# An antibody Fv against a Campylobacterales cupin domain

Target, a cupin domain-containing protein from Campylobacterales: MNIFENLNIPKVGENFEALYEKDGILIERIISSDTPDIKEYSQPYDEWLVLLKGEATLEINHEMILLEVGDTKLIKKDTPHKVISTKKGTIWLCIHLKNR

Starting antibody Fv: VH: QVQLLESGGKLVKPGGSLRLSCAASGFKFRHLMSIWIRQAPGKGLEWISYIFNGSDYAIYADSLMGRFTISRDNAKNSLYLQMNSLRTEDTAVYYCARRPARSIKHRSSSEDYMHWGQGTLVTVSS VL: DIVMTQSPLSLPVTPGEPASISCRSSQSLLNYFGNNSVEWYLQKPGQSPQLLIYLASNRDSGVPDRFSGSGSGTDFTLKISRVEAEDAGVYYCMQSLFTRLTFGGGTKVEIK

Co-folded model of the target and the binder:
């Protein structure tokens, strides 16, 4: 599978595609529209992400942070975060570390 | 040159409504937070609202009790504050401000700071 | 919300003497890069606030070197090594870590 191919860019919000899920590890490809679903997330586990294409602005633990291509972020468990703005067709890789 | 100019402040009776405007120019950043801050006579500074220029997402100080609405018009490079159900305690100088969202790739520079307008006076009195 | 506690509230100073203003936050102000998201402003009568110090310790362009900021985490200090008449006004600290900005209560510096 090529992470940059077979994209379904949603009209609104984000599309989530599980790429791997075993032993408490979930790896997702996320594809954003230009109208993200501004929803607060707070997971009971650590989440690591990298932005592979496009750009995004997040509010993480109440701090507004711009992410560009190649930027990574570890979001520690129980940290509130929201996707505030995304460029159309933004591609994220996200790793959920559910057993640590 | 970065400039912010507020307008629309005037004397209003309690229970009335008023719309403030802020014209902005000279900003190089695309990812700006636009902010309203007020200062009652003889008092300190109070943040009241922000809106991100890439989104309709807005946040308000709890003290406003849902009476104010922030909005933006990116084509006119303008910020607005709609104030309803005004009370005497809303009497203040209202400042428009802007600052960029913090980039994860960049260390801070002088351009990362808040830029202030000159303020516009709103007086709520009988 | 992050509470910013500033002291003293009033600071009468003889010209040429040092001045020190304290600001304490209810939680750490370290941002993603490990920098303290604290700014210091001077507001002269009839004017908007003017930036003096950013990231706790960096002077803005054109700010005299008699102004210095220090501190880390929750405790921050603005110092004026030798106060001049033009330094009179109200000083505010502000945290910019959270988008919900909060200010200290202000310190009125008066020249005796």
């Amino acid at each position: 599978m090529n992470i940059f191919e077979n994209l379904n860019i949603p009209k609104v919000g984000e599309n989530f595609e599980a790429l791997y899920e075993k032993d408490g590890i979930l790896i997702e490809r996320i594809i954003s529209s230009d109208t993200p679903d501004i929803k607060e997330y707070s997971q009971p586990y650590d989440e690591w992400l990298v932005l592979l294409k496009g750009e995004a602005t997040l509010e993480i633990n109440h701090e507004m942070i711009l992410l560009e291509v190649g930027d990574t972020k570890l979001i520690k468990k129980d940290t509130p975060h929201k996707v505030i703005s995304t460029k159309k067709g933004t591609i994220w890789l996200c790793i959920h570390l559910k057993n640590r | 040159q970065v400039q912010l100019l507020e307008s629309g402040g005037k004397l209003v009776k309690p229970g009335g409504s008023l719309r403030l405007s802020c014209a902005a120019s000279g900003f190089k950043f695309r990812h700006l937070m636009s902010i309203w801050i007020r200062q009652a006579p003889g008092k300190g500074l109070e943040w009241i609202s922000y809106i991100f220029n890439g989104s309709d997402y807005a946040i308000y100080a709890d003290s406003l009790m849902g009476r104010f609405t922030i909005s933006r018009d990116n084509a006119k490079n303008s910020l607005y504050l709609q104030m309803n159900s005004l009370r005497t305690e809303d009497t203040a100088v209202y400042y428009c401000a802007r600052r960029p969202a913090r980039s994860i790739k960049h260390r801070s520079s002088s351009e990362d700071y808040m830029h202030w307008g000159q303020g516009t006076l709103v007086t709520v009195s009988s | 919300d992050i509470v910013m506690t500033q002291s003293p509230l009033s600071l009468p100073v003889t010209p040429g003497e040092p001045a020190s203003i304290s600001c304490r936050s209810s939680q750490s102000l370290l941002n993603y890069f490990g920098n303290n998201s604290v700014e210091w402003y001077l507001q002269k009568p009839g004017q908007s606030p003017q930036l003096l110090i950013y990231l706790a310790s960096n002077r803005d362009s054109g700010v005299p070197d008699r102004f210095s900021g220090s501190g880390s985490g929750t405790d921050f200090t603005l110092k004026i090594s030798r106060v001049e008449a033009e330094d009179a006004g109200v000083y505010y600290c502000m945290q910019s870590l959270f988008t919900r900005l909060t200010f200290g209560g202000g310190t009125k510096v008066e020249i005796k």

The site lay mainly on the target's strands, where hydrophobic M64, I65, L66 and I84 sat among charged residues such as E59, E63, D71 and K82. Loop residues I38, E55, H62 and E68 added to it. Binder residues are marked VH or VL, all others belong to the target, and numbering runs sequentially along each chain.

All structures and binding outcomes here were computed, not measured. Each variant was made from, and compared with, the best design up to that point, called the working design.

## The edges of the interface

For VH H31S/VL F98N, the prediction was a regression from the working design. VH H31 had hydrogen-bonded to E55 and packed on L66, while VL F98 had rested on H62. The smaller replacements may have weakened either patch, but the variant could not be placed reliably on the target.

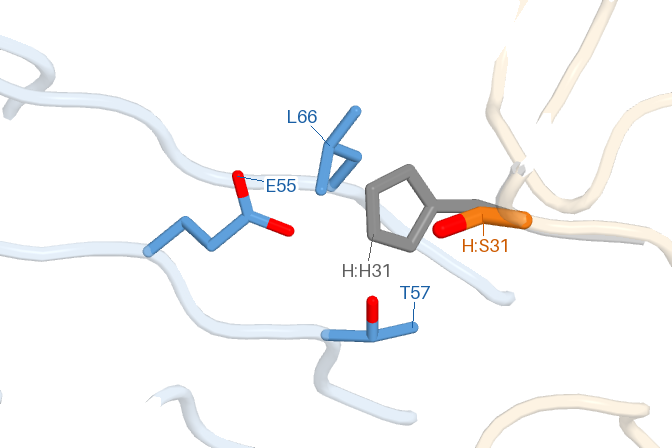
VH H31S laid onto the earlier design's pose near E55, T57 and L66, with the old side chain gray, the new one orange and target residues blue. The close-ups each come from a single predicted structure, whose polar contacts are dashed; the text goes by what most predictions agree on, which may be fewer bonds.

The VH A101G/VL Y32W variant was predicted to bind worse. VH A101 had only grazed T57 and M64, and VL Y32 had packed on K73. Glycine can loosen a loop and tryptophan needs more room, but no dependable pose emerged to show which mattered.

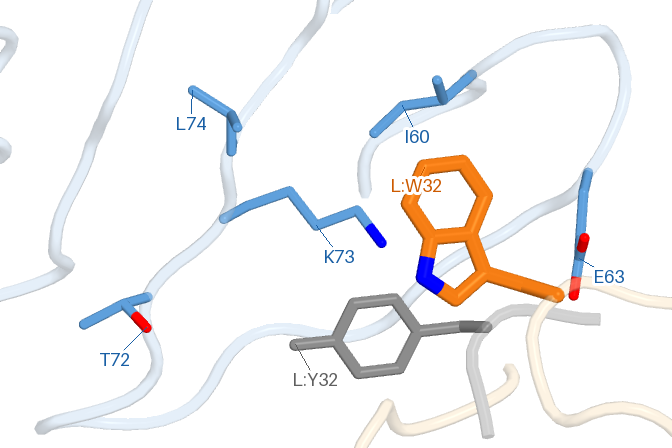
VL Y32W near target I60, E63, T72, K73 and L74.

Introduced into the binder, VH S55I/Y57W compromised the predicted affinity. In CDR-H2, VH S55 had packed on I84 and hydrogen-bonded to its backbone. VH Y57 had packed on I38, K82 and I84 and hydrogen-bonded to E59 and K82. The new pose was uncertain, and losing either hydroxyl could have contributed.

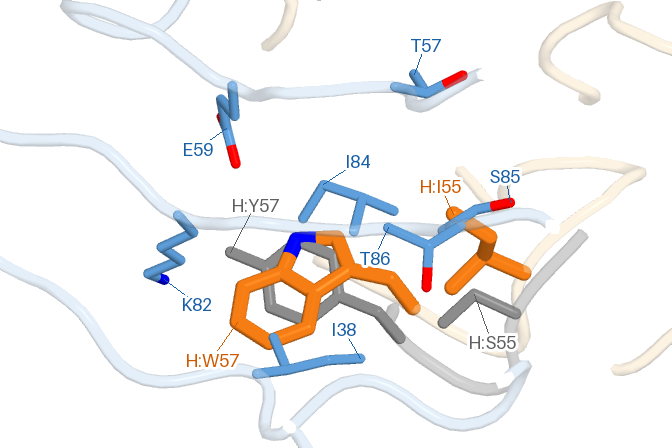
VH S55I/Y57W laid onto the earlier design's pose near I38, E59, K82 and I84.

VH K105L was a computed step back from the working design. The CDR-H3 lysine had lain against E68 and D71, an acidic patch that plausibly suited a positive charge better than leucine. No convincing binding mode was found.

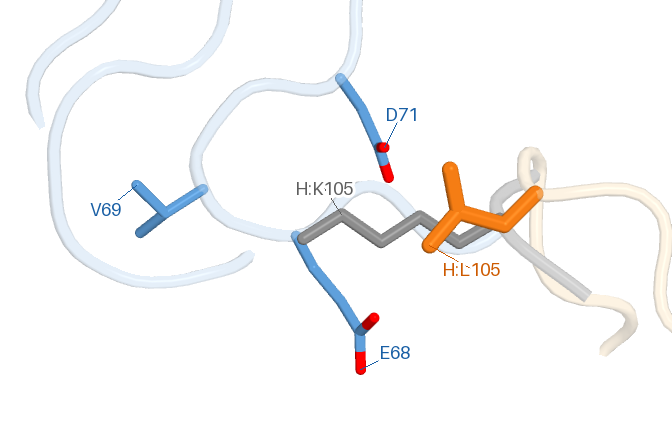
VH K105L near target E68, V69 and D71.

## The heavy-chain loops

The VH Y57R variant was expected to bind worse, and its position on the target was unresolved. Arginine could in principle pair with E59, but it would bring positive charge toward K82 and remove the ring that had covered I38 and I84.

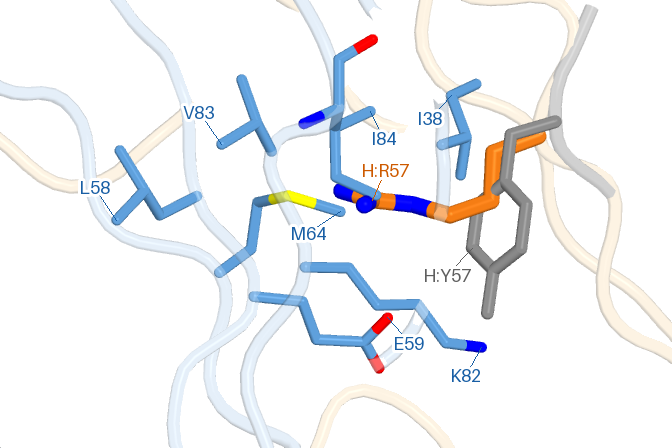
VH Y57R laid onto the earlier design's pose near I38, E59, K82 and I84.

With VH H31N, the modelled affinity fell and no trustworthy pose remained. Asparagine can still donate a hydrogen bond, so polarity alone seemed insufficient at this CDR-H1 position. The histidine ring may have been better shaped to reach E55 while lying on L66.

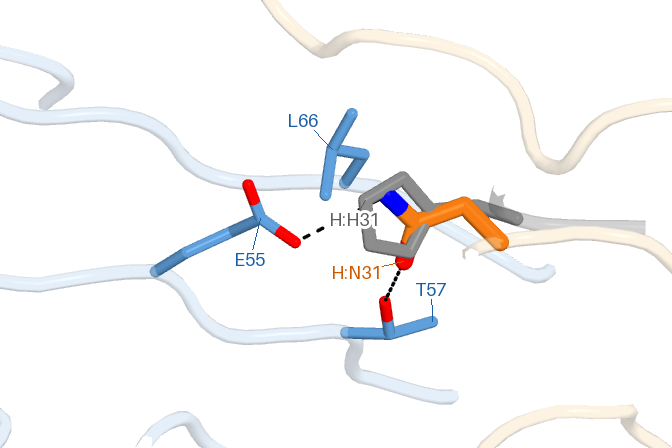
VH H31N near target E55, T57 and L66.

VH S103W registered as a predicted regression. The CDR-H3 serine had made only glancing contact with L66 and E68. Tryptophan may have been too bulky there, although the variant could not be located with enough certainty to tell.

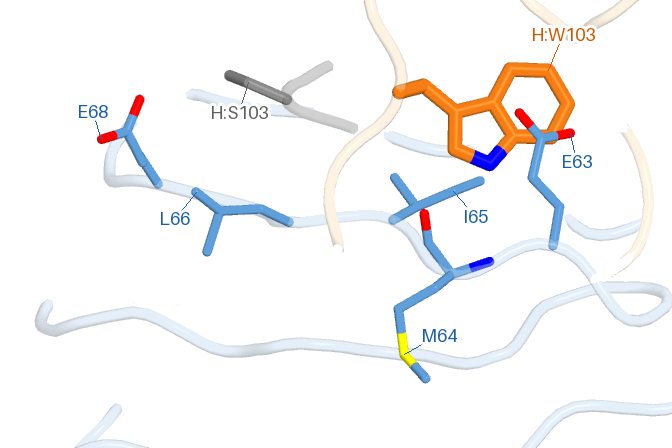
VH S103W laid onto the earlier design's pose near I65, L66 and E68.

The VH A101D/S103F variant was also predicted to bind worse, again without a reliable pose. Both original side chains had been small and scarcely engaged. Aspartate beside hydrophobic M64 could have been costly, as could another large ring near L66, but the effects could not be separated.

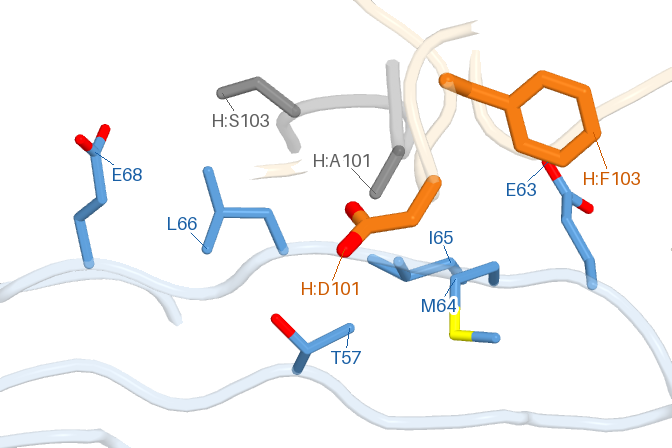
VH A101D/S103F laid onto the earlier design's pose near T57, M64, L66 and E68.

## CDR-H3 and the light-chain loops

Introduced together, VH I104R/VL Y32L improved the predicted affinity, and the variant became the working design. VH I104 had packed on I65, L67 and D71, with a backbone hydrogen bond to L66; the arginine instead formed a salt bridge with D71. VL L32 gave up the tyrosine's contact with K73, packed on E63 and I65, and made a backbone hydrogen bond to E63.

Elsewhere, VL F33 gained packing on I65, VH S103 on L66 and VH H31 on E55. Charge pairing and a closer fit were both plausible causes, so neither mutation could be credited alone.

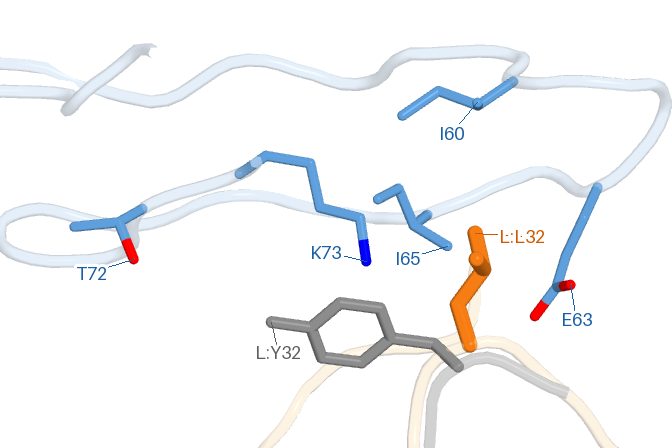
VL Y32L near target I60, E63, I65 and K73.

VL F98T was a computed advance on the working design and was carried forward. Threonine packed on H62 as phenylalanine had, and VH R102 gained a backbone hydrogen bond with M64. The smaller CDR-L3 side chain may have let the loops settle more closely.

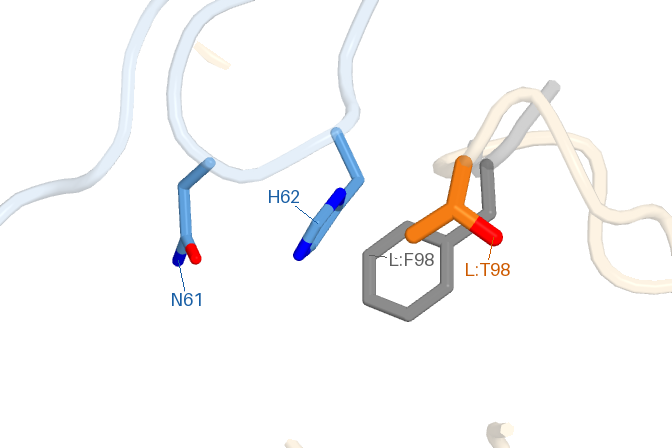
VL F98T near target N61 and H62.

## Around target M64 and I65

The VH Y50E variant was predicted to bind worse. The CDR-H2 tyrosine had packed on M64, whereas glutamate made no lasting contact. VH M33 also lost M64, VH S55 lost its packing on I84, and VH Y57 lost its hydrogen bond to K82. New hydrogen bonds from VH S55 to the I84 backbone and VH S103 to E63 came with an approach of like charges, VH R30 and K87. A carboxylate was apparently poor cover for methionine.

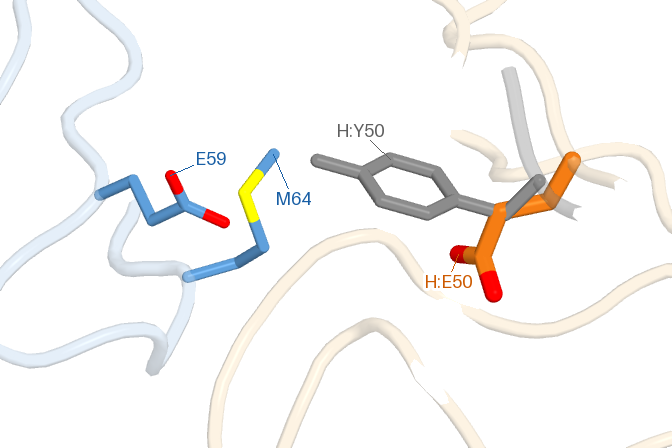
VH Y50E near target E59 and M64.

Placed in CDR-H3, VH A101I raised the predicted affinity and joined the working design. Alanine had merely brushed T57, M64, I65 and L66, while isoleucine packed against M64, I65 and L66. Filling this hydrophobic space seemed to outweigh the loss of VH S55 packing on I84 and of the backbone bond between VH R102 and M64.

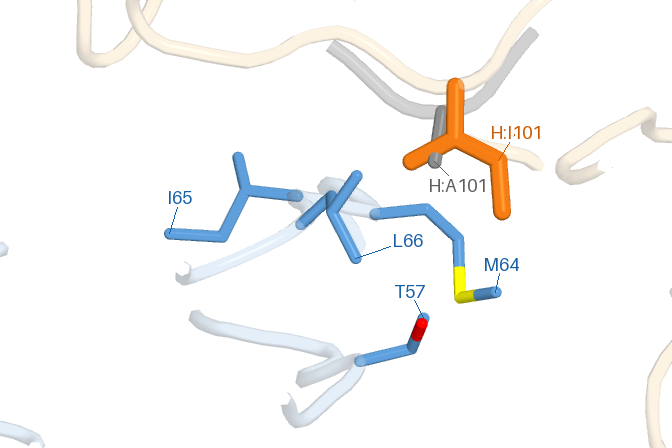
VH A101I near target T57, M64, I65 and L66.

VL L32K was a large predicted regression. The CDR-L1 leucine had packed on I60, E63 and I65 and made a backbone hydrogen bond to E63. Lysine lost these contacts and sat near the like charge of K73. VL F33 also left I65 and VL L97 left E63, although VH H31 gained packing on E55. Repulsion and lost packing together probably explained the size of the drop.

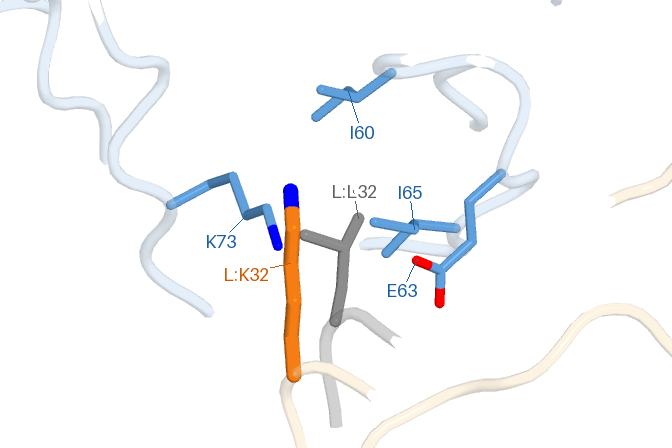
VL L32K near target I60, E63, I65 and K73.

## Contacts from target T57 to D71

The VL T98K variant was expected to bind about equally well and was not retained. Lysine kept the packing on H62 and added a hydrogen bond to the backbone of N61. Such a bond competes with water, which may explain why it brought no clear gain.

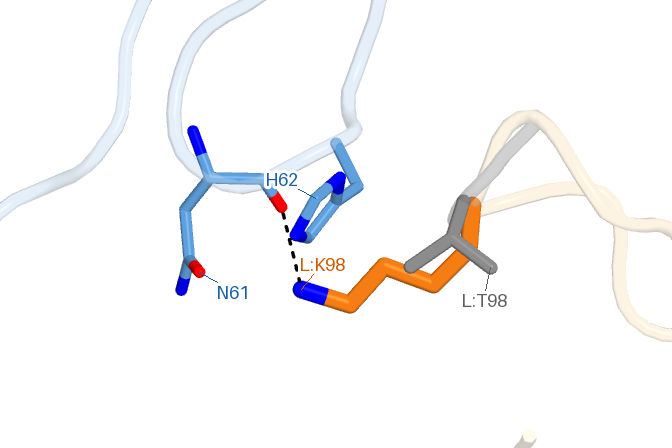
VL T98K near target N61 and H62.

With VH F52H, the modelled affinity was roughly conserved, and the working design kept phenylalanine. That CDR-H2 ring had packed on T57, M64 and S85. Histidine packed on T57 and I84 and hydrogen-bonded to T57, while VH H31 gained packing on E55 and VL L32 on K73. The gains and losses appeared to balance.

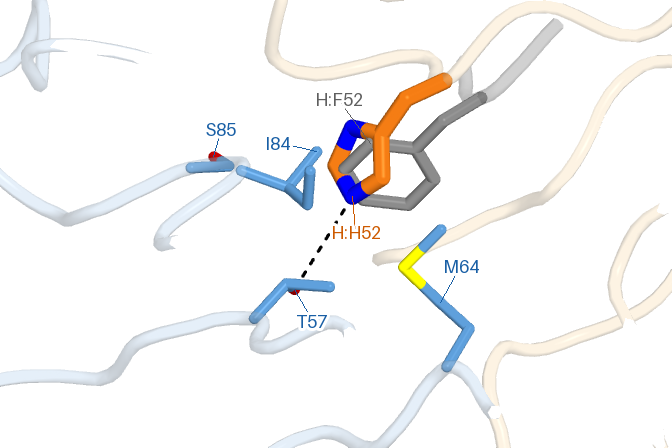
VH F52H near target T57, M64, I84 and S85.

VH Y57T was a computed setback relative to the working design. Tyrosine had packed on I38, E59 and I84 and hydrogen-bonded to E59 and K82. Threonine only skimmed I38, and VH M33 lost its contact with M64. The hydroxyl seemed useful only with a ring to carry it to its partners.

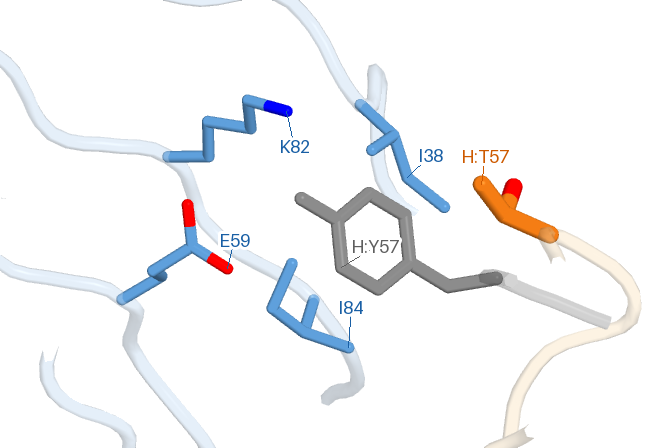
VH Y57T near target I38, E59, K82 and I84.

The VH I101Y variant was predicted to bind far worse. Isoleucine had fitted against M64, I65 and L66, but tyrosine yielded no credible pose. The space that accommodated a branched aliphatic side chain was probably too tight for an aromatic ring.

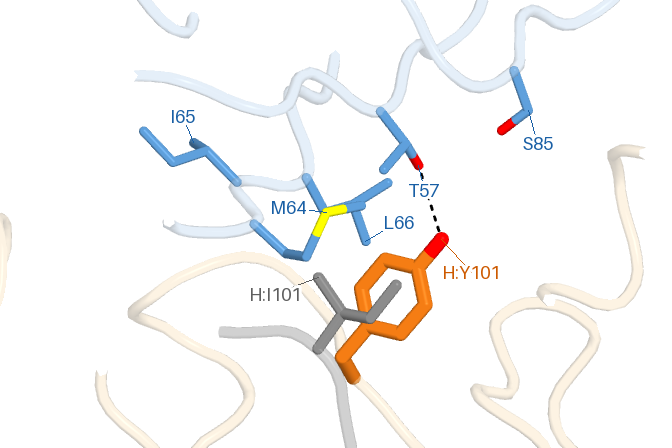
VH I101Y near target T57, M64, I65 and L66.

Introduced into the binder, VH R104F left the predicted affinity about the same, and arginine was kept. Phenylalanine exchanged the salt bridge with D71 for packing on I65 and D71. The salt bridge therefore appeared replaceable by nonpolar contact.

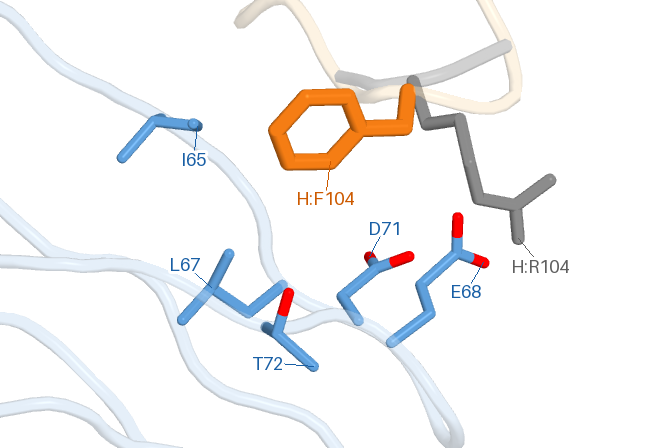
VH R104F near target I65, L67, E68 and D71.

## The assembled interface

The best design carried VH A101I/I104R and VL Y32L/F98T. It was predicted to bind far better than the starting Fv, with moderate confidence in its modelled interface.

Final design: VH: QVQLLESGGKLVKPGGSLRLSCAASGFKFRHLMSIWIRQAPGKGLEWISYIFNGSDYAIYADSLMGRFTISRDNAKNSLYLQMNSLRTEDTAVYYCARRPIRSRKHRSSSEDYMHWGQGTLVTVSS VL: DIVMTQSPLSLPVTPGEPASISCRSSQSLLNLFGNNSVEWYLQKPGQSPQLLIYLASNRDSGVPDRFSGSGSGTDFTLKISRVEAEDAGVYYCMQSLTTRLTFGGGTKVEIK

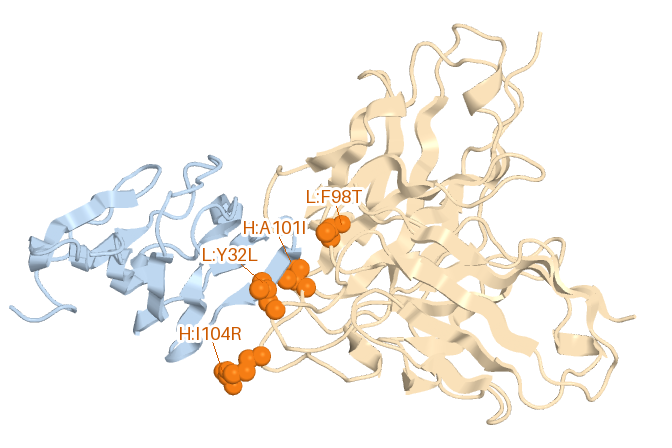
The final complex, with the target pale blue, the binder pale orange and side chains that differ from the start shown as orange spheres.

## What the target wants from a binder

The predictions favored close hydrophobic packing along the target strand carrying M64, I65 and L66. Isoleucine at VH 101 and leucine at VL 32 provided it, supported by VH M33 and VL F33, while VH R102 and VL T99 made backbone hydrogen bonds to L66 and H62. Around this core, they favored tyrosine at VH 57 to reach E59 and K82, histidine at VH 31 for E55 and L66, and lysine at VH 105 for a salt bridge with E68.

Other positions allowed a choice. Arginine and phenylalanine were comparable at VH 104, as were phenylalanine and histidine at VH 52. At VL 98, threonine was preferred to phenylalanine, and lysine did about as well as threonine.

The predictions argued against large rings at VH 101 and VH 103, glutamate at VH 50 beside M64, and lysine at VL 32 beside K73. An added hydrogen bond was not in itself a reason to expect tighter binding, particularly when it came at the cost of hydrophobic contact.